Q: The target is an ArsR family transcriptional regulator from Verrucomicrobiota, possibly a single domain of it: MIRCTGKLSGICRPGRPRRITLPAWRSARAVDNPSQLFKAFADTTRLRILNLLAQRDHCVCEFQGILRLPQPTISRHLAYLRRSGLVQEARYGKWIMYSLAEPRNEVHAALLHCVRGCFPKIDFLQRDIERDKKTKPILCR

The starting binder is a nanobody, numbered sequentially along its chain: QVQLQESGGGLVQAGGSLRLSCAVSGISIRFAIMYWYRQAPGKQRELVAIINFLDYTQYADSAKGRFTISRDNTKNTVYLQMDNLKPEDTAVYYCNAESVYGSYWGQGTQVTVSS

Computed backbone of the complex, before any changes:
Amino acid sequence: MIRCTGKLSGICRPGRPRRITLPAWRSARAVDNPSQLFKAFADTTRLRILNLLAQRDHCVCEFQGILRLPQPTISRHLAYLRRSGLVQEARYGKWIMYSLAEPRNEVHAALLHCVRGCFPKIDFLQRDIERDKKTKPILCR
Amino acid sequence: QVQLQESGGGLVQAGGSLRLSCAVSGISIRFAIMYWYRQAPGKQRELVAIINFLDYTQYADSAKGRFTISRDNTKNTVYLQMDNLKPEDTAVYYCNAESVYGSYWGQGTQVTVSS
Repeated sequence: MIRCTGKLSGICRPGRPRRITLPAWRSARAVDNPSQLFKAFADTTRLRILNLLAQRDHCVCEFQGILRLPQPTISRHLAYLRRSGLVQEARYGKWIMYSLAEPRNEVHAALLHCVRGCFPKIDFLQRDIERDKKTKPILCR
Repeated sequence: QVQLQESGGGLVQAGGSLRLSCAVSGISIRFAIMYWYRQAPGKQRELVAIINFLDYTQYADSAKGRFTISRDNTKNTVYLQMDNLKPEDTAVYYCNAESVYGSYWGQGTQVTVSS
């Protein structure tokens, strides 16, 4: 179970992943099927998660606060996104942070560029970004 | 960590050529969209050229036919070949990388074209 456990509300510097090592064949299996990527996008909650991850890394409790959804719901969607190869997790001290996974092929890259460039212009996704800006990040490093 | 370093600028006579380079470290450009911008004194920064990760290119009207953007993923470097330079091309030229992790800018390289 991935969860936010820290009390450091003043930390505002997102960390970068330190120990992401993926064998090429494992990553290829997860991302080679374009249908799986499109299925991952075909859910409003997952669009909201991907949109926020395009802004910065987040932990589950940040998603819960911004999206106003229960932690079990957020965790289930993060697991789906991880299995689809769109999201990765990394430890940063005592925190589990989620980030967008590196693209593995052109379809994956095009979808992530769409998230970054197009999603902020959609009203409900823009509102999530604005709420995110008003939220003190759990981890600022 | 992510750094974009432009080079290849300088002083050149009108009608001459320069090749700008943008060496990128800290991220791969393989799936990035790469841009060249320029800013002349007293003017707004303007787009010069784009190359996407499928190698499709676009150019500002002022650059068409004279400038060529290209990239080399193995060297993690983007280029701007500038031919038939004119004094109005005098500007600081900036490289910009749009990646899935964010937008990154170089510090710029000065191009000065004398008449």

A: None of these binders has been made or assayed, so every structure and binding effect here is a computed prediction.

Q: Is F31L, in the binder's CDR1, a predicted upgrade?

A: No, a downgrade. Leucine keeps the position hydrophobic but removes the aromatic ring. Neither the starting design nor the mutant docks reliably, so no contact explains the drop.

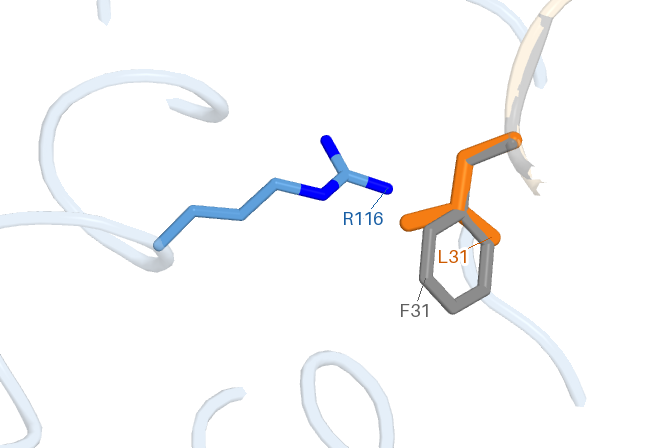
F31L near target R116, with the old binder overlaid on the new pose, the old side chain gray, the new one orange and target residues blue. Each close-up shows one of several predicted models, with close polar atoms joined by dashes; only those that persist from model to model count as bonds in the text.

Q: Categorise Y101E, in CDR3: affinity-enhancing, affinity-reducing or affinity-neutral.

A: Affinity-reducing, as modelled. An aromatic side chain gives way to a negative charge, but with both poses uncertain, its neighbours on the target are unknown.

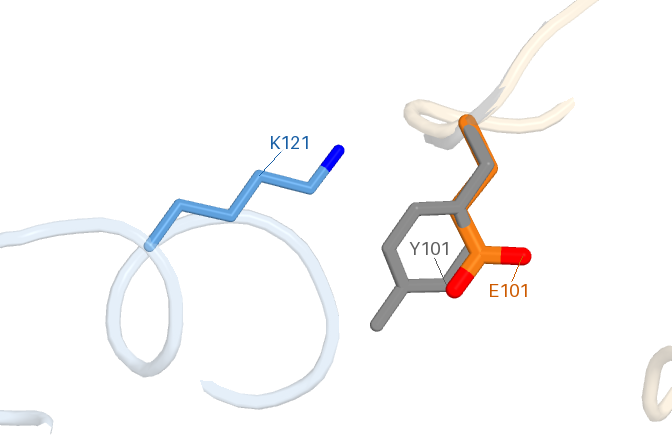
Y101E near target K121, with the old binder overlaid on the new pose.

Q: Is F31Y/I33T/S103G predicted to be the better binder?

A: No, predicted worse. CDR1 becomes more polar and CDR3 loses a small side chain. The pose remains unresolved, and no substitution can be singled out.

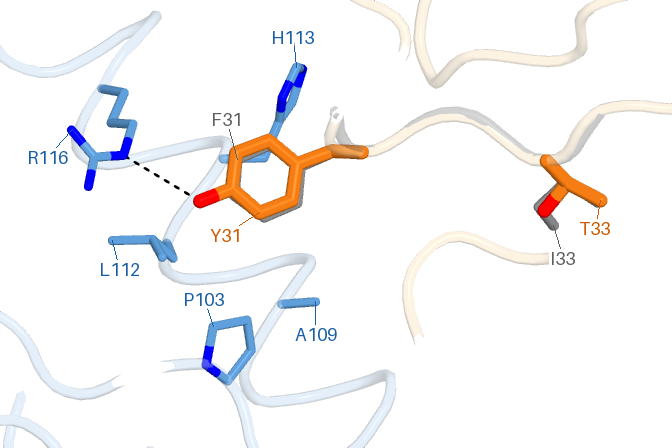
F31Y/I33T with target P103, A109, L112, H113 and R116, the old binder overlaid on the new pose.

Q: Does F31S weaken the modelled interaction?

A: Yes, it weakens it. Serine gives up most of phenylalanine's nonpolar surface. That may matter, although there is no dependable pose to check it against.

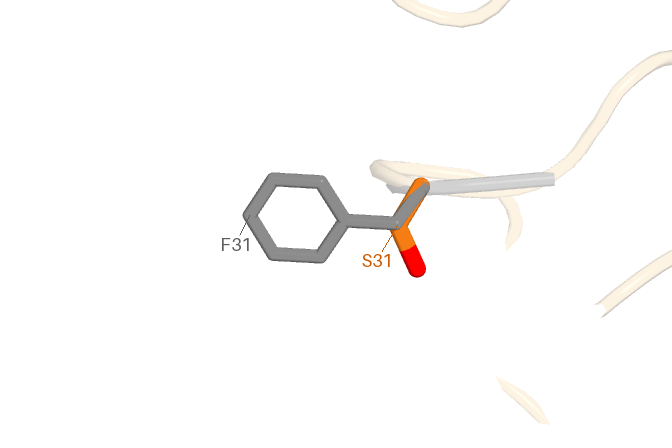
F31S, with the old binder overlaid on the new pose and no target residue close enough to draw.

Q: Is the binder improved by S99L, in CDR3?

A: It appears not; predicted binding worsens. A small polar residue becomes a larger hydrophobic one, and the binder's placement stays too uncertain to say why that hurts.

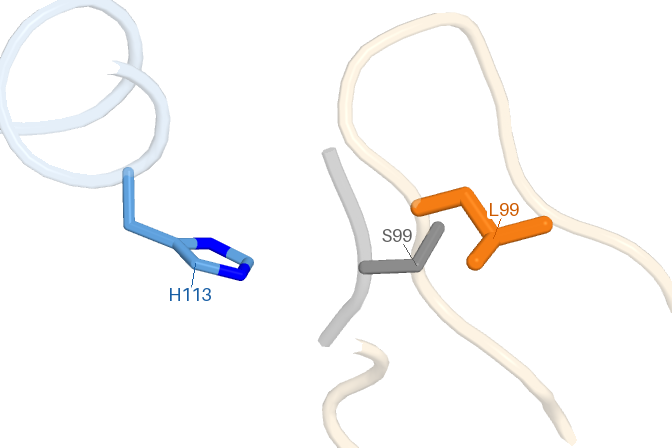
S99L beside target H113.

Q: Is F31N an upgrade?

A: No, a predicted downgrade, again without a trustworthy pose. Leucine, serine and asparagine all fall short of phenylalanine, which hints that binder position 31 prefers a ring. The starting design remains the parent, the sequence on which mutants are built.

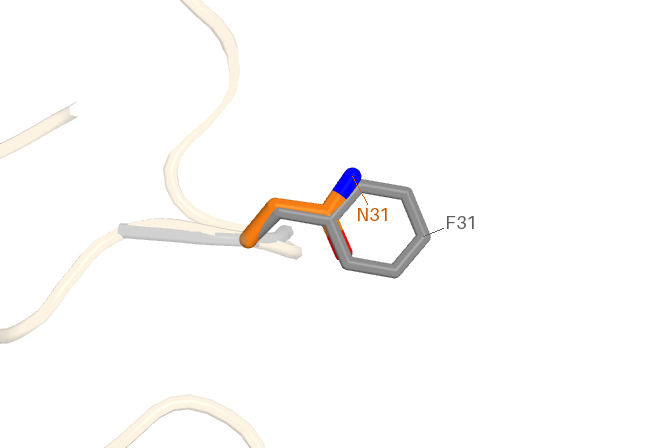
F31N, with the old binder overlaid on the new pose and no target residue within drawing range.

Q: How would you categorise G102A, in CDR3?

A: Affinity-enhancing in the prediction, and it becomes the parent. A defined pose now emerges. Binder F31 rests against target P103, N105, E106 and A109, where a loop runs into a helix, and its backbone hydrogen-bonds to target H113.

The new alanine only grazes target R116, so direct contact explains little. Alanine allows fewer backbone conformations than glycine, and may steady CDR3 while adding very little bulk.

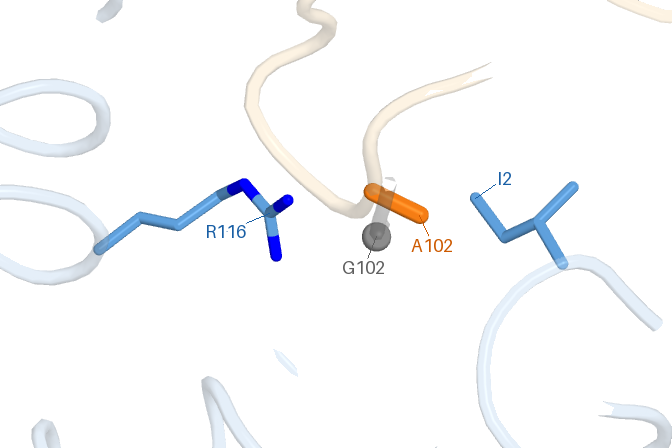
G102A with target I2 and R116.

Q: Is F31Y, alone on this parent, predicted to be the better binder?

A: No, predicted far worse. The parent's F31 lies on the target's P103 to A109 patch, whereas the tyrosine mutant has no settled pose. Only a hydroxyl is added, and the contacts do not explain so large a loss.

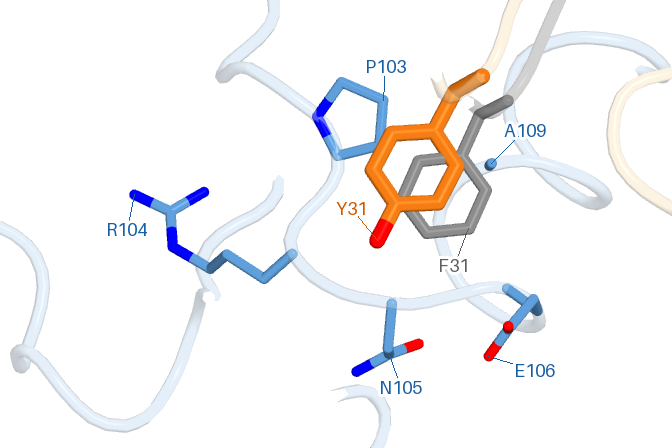
F31Y with target P103, R104, N105, E106 and A109.

Q: Does Y101R weaken the interaction?

A: No, the modelled interaction tightens, and this mutant is the new parent. Binder Y101 hydrogen-bonds to the backbone of target E102. Arginine instead forms salt bridges with target D57 and E102, and hydrogen-bonds to target S99 and the backbone of target L100. The bond from its own backbone to target R116 persists.

A long, positive side chain probably suits these acidic loop residues. That would also fit the earlier loss with glutamate.

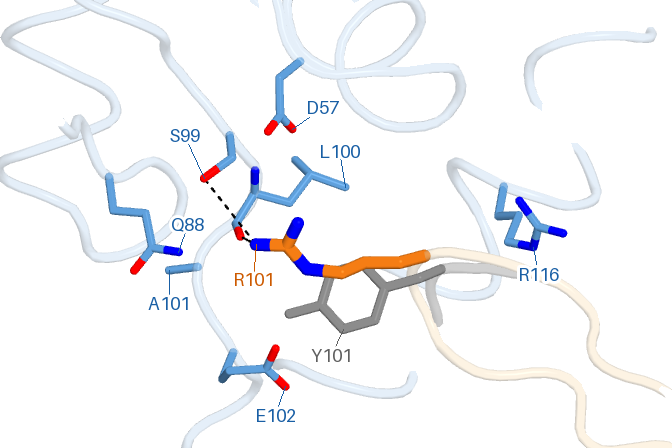
Y101R with target D57, Q88, S99, L100, A101, E102 and R116.

Q: Is the binder improved by F31Y/N52D/Y56T, spanning CDR1 and CDR2?

A: It appears so, by prediction, and all three substitutions carry forward. Binder Y31 covers target P103, R104, N105, E106 and A109 just as F31 does in the parent, keeping the backbone bond to target H113. Binder positions 52 and 56 have no lasting target contact before or after, and binder R101 loses its bond to the target L100 backbone.

These contacts do not explain the gain, and no one substitution earns the credit. F31Y alone fares much worse on the previous parent, so its effect may depend on the surrounding sequence.

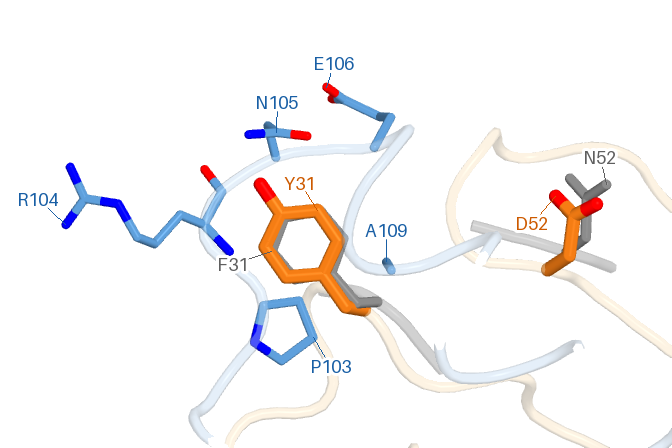
F31Y/N52D with target P103, R104, N105, E106 and A109.

Q: Is R101K an upgrade?

A: No, more of a sidegrade in the prediction, so the parent keeps arginine. Lysine retains the salt bridge to target D57 and the backbone bond to target R116. It gives up the bridge to target E102 and leans on target L100. A positive charge reaching D57 may be what matters most.

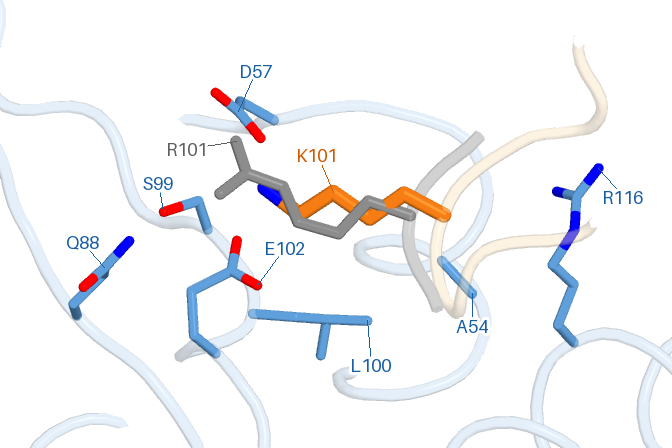
R101K with target A54, D57, Q88, S99, L100, E102 and R116.

Q: Which category fits Y31N/V100Y/S103Y, in CDR1 and CDR3?

A: Strongly affinity-reducing, as computed, with no reliable pose left. In the parent, Y31 covers the target's loop-to-helix junction, V100 nestles against target P103, L112 and H113, and S103 brushes target R116. Losing the CDR1 ring could cost packing, and the new tyrosines could crowd CDR3, but their effects cannot be separated.

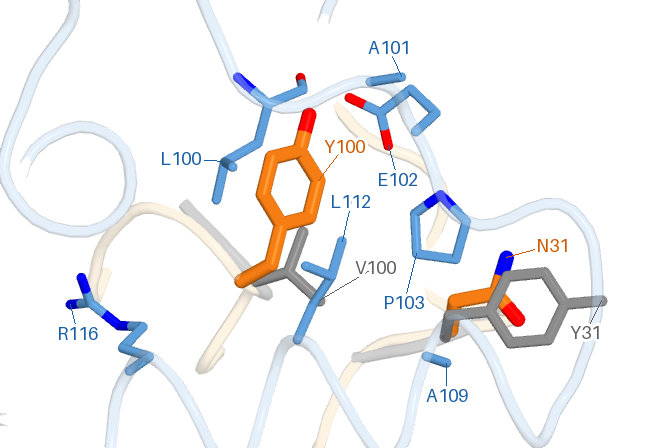
V100Y/Y31N overlaid on the earlier design's pose, with target L100, A101, E102, P103, A109, L112 and R116.

Q: Is L54G/S99D/R101T, in CDR2 and CDR3, predicted to be the better binder?

A: No, predicted far worse, and the pose becomes uncertain. The parent's L54 sits against target E106, its S99 lightly meets target H113 and R116, and its R101 pairs with target D57 and E102. Glycine removes a packing side chain, aspartate adds a negative charge, and threonine cannot form salt bridges. Any of these might contribute.

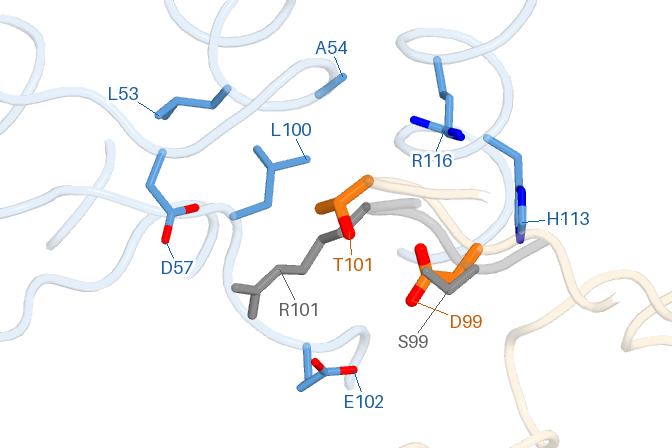
R101T/S99D overlaid on the earlier design's pose, with target L53, A54, D57, L100, E102, H113 and R116.

Q: Does A102I weaken the modelled interaction?

A: Yes, greatly. Isoleucine, like alanine, makes only glancing contact with target R116, while neighbouring binder R101 loses its salt bridge to target E102. R101K loses that bridge with no clear penalty, so this is unlikely to be the whole cause. The bulky, branched side chain may distort CDR3 in a way alanine does not.

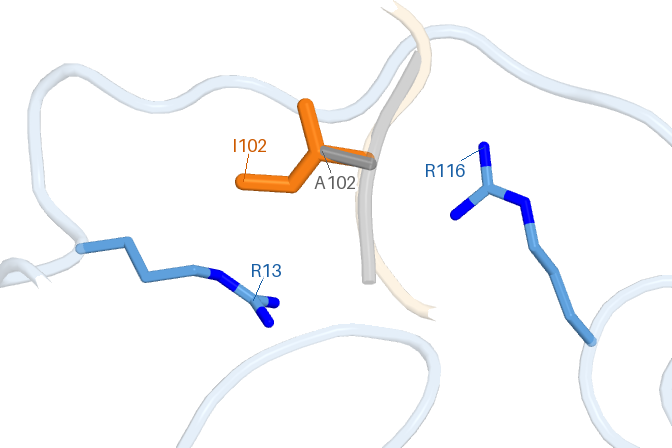
A102I with target R13 and R116, the old binder overlaid on the new pose.

Q: Is the binder improved by reverting to tyrosine with R101Y?

A: It appears not; predicted binding worsens sharply. Tyrosine lies against target L100 and E102, hydrogen-bonds to the backbone of target A101 and E102, and keeps the backbone bond to target R116. The salt bridges to target D57 and E102 are gone, however. Neutral contacts seem a poor substitute for charge pairing here.

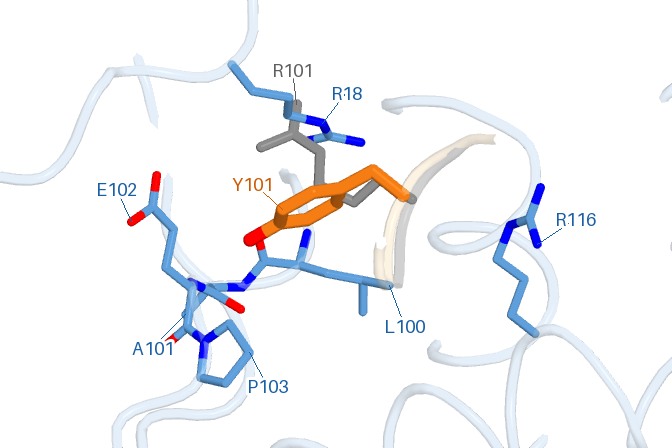
R101Y with target R18, L100, A101, E102, P103 and R116, the old binder overlaid on the new pose.

Q: Which design is best overall?

A: The one carrying F31Y/N52D/Y56T/Y101R/G102A, which has a confident modelled interface and is predicted to bind far better than the start: QVQLQESGGGLVQAGGSLRLSCAVSGISIRYAIMYWYRQAPGKQRELVAIIDFLDTTQYADSAKGRFTISRDNTKNTVYLQMDNLKPEDTAVYYCNAESVRASYWGQGTQVTVSS

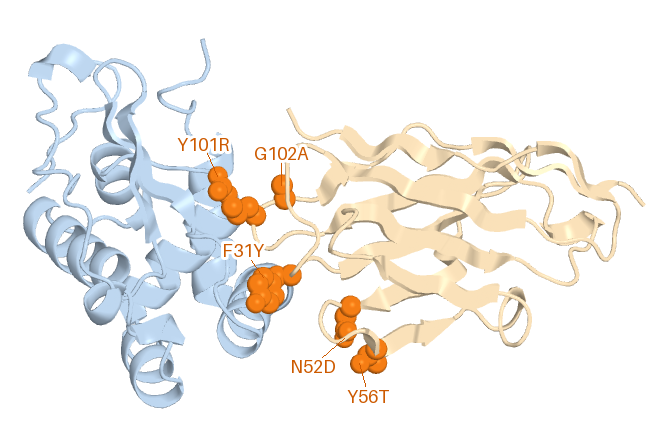
The whole final complex, with the target pale blue, the binder pale orange and side chains that differ from the start as orange spheres.

Q: What does this target want from a binder?

A: The predictions favor a long, positive side chain at binder position 101, facing target D57 and E102, with lysine about as good as arginine. They favor alanine at binder 102 over glycine or isoleucine. At binder 31 they favor an aromatic ring over target P103 to A109, though tyrosine comes out ahead only in a design also carrying D52, T56 and R101.

The rest of the modelled interface is largely hydrophobic. Binder V100 meets target P103, L112 and H113, binder F53 covers target E106, A109, A110 and H113, binder I33 touches target H113, and binder L54 touches target E106. Binder E98 adds a salt bridge to target R116. None of these is varied alone, so the case for keeping them rests mainly on their contacts.

The predictions argue against tyrosine or glutamate at binder 101, branched bulk at 102 and, less certainly, leucine at 99 or a non-aromatic residue at 31.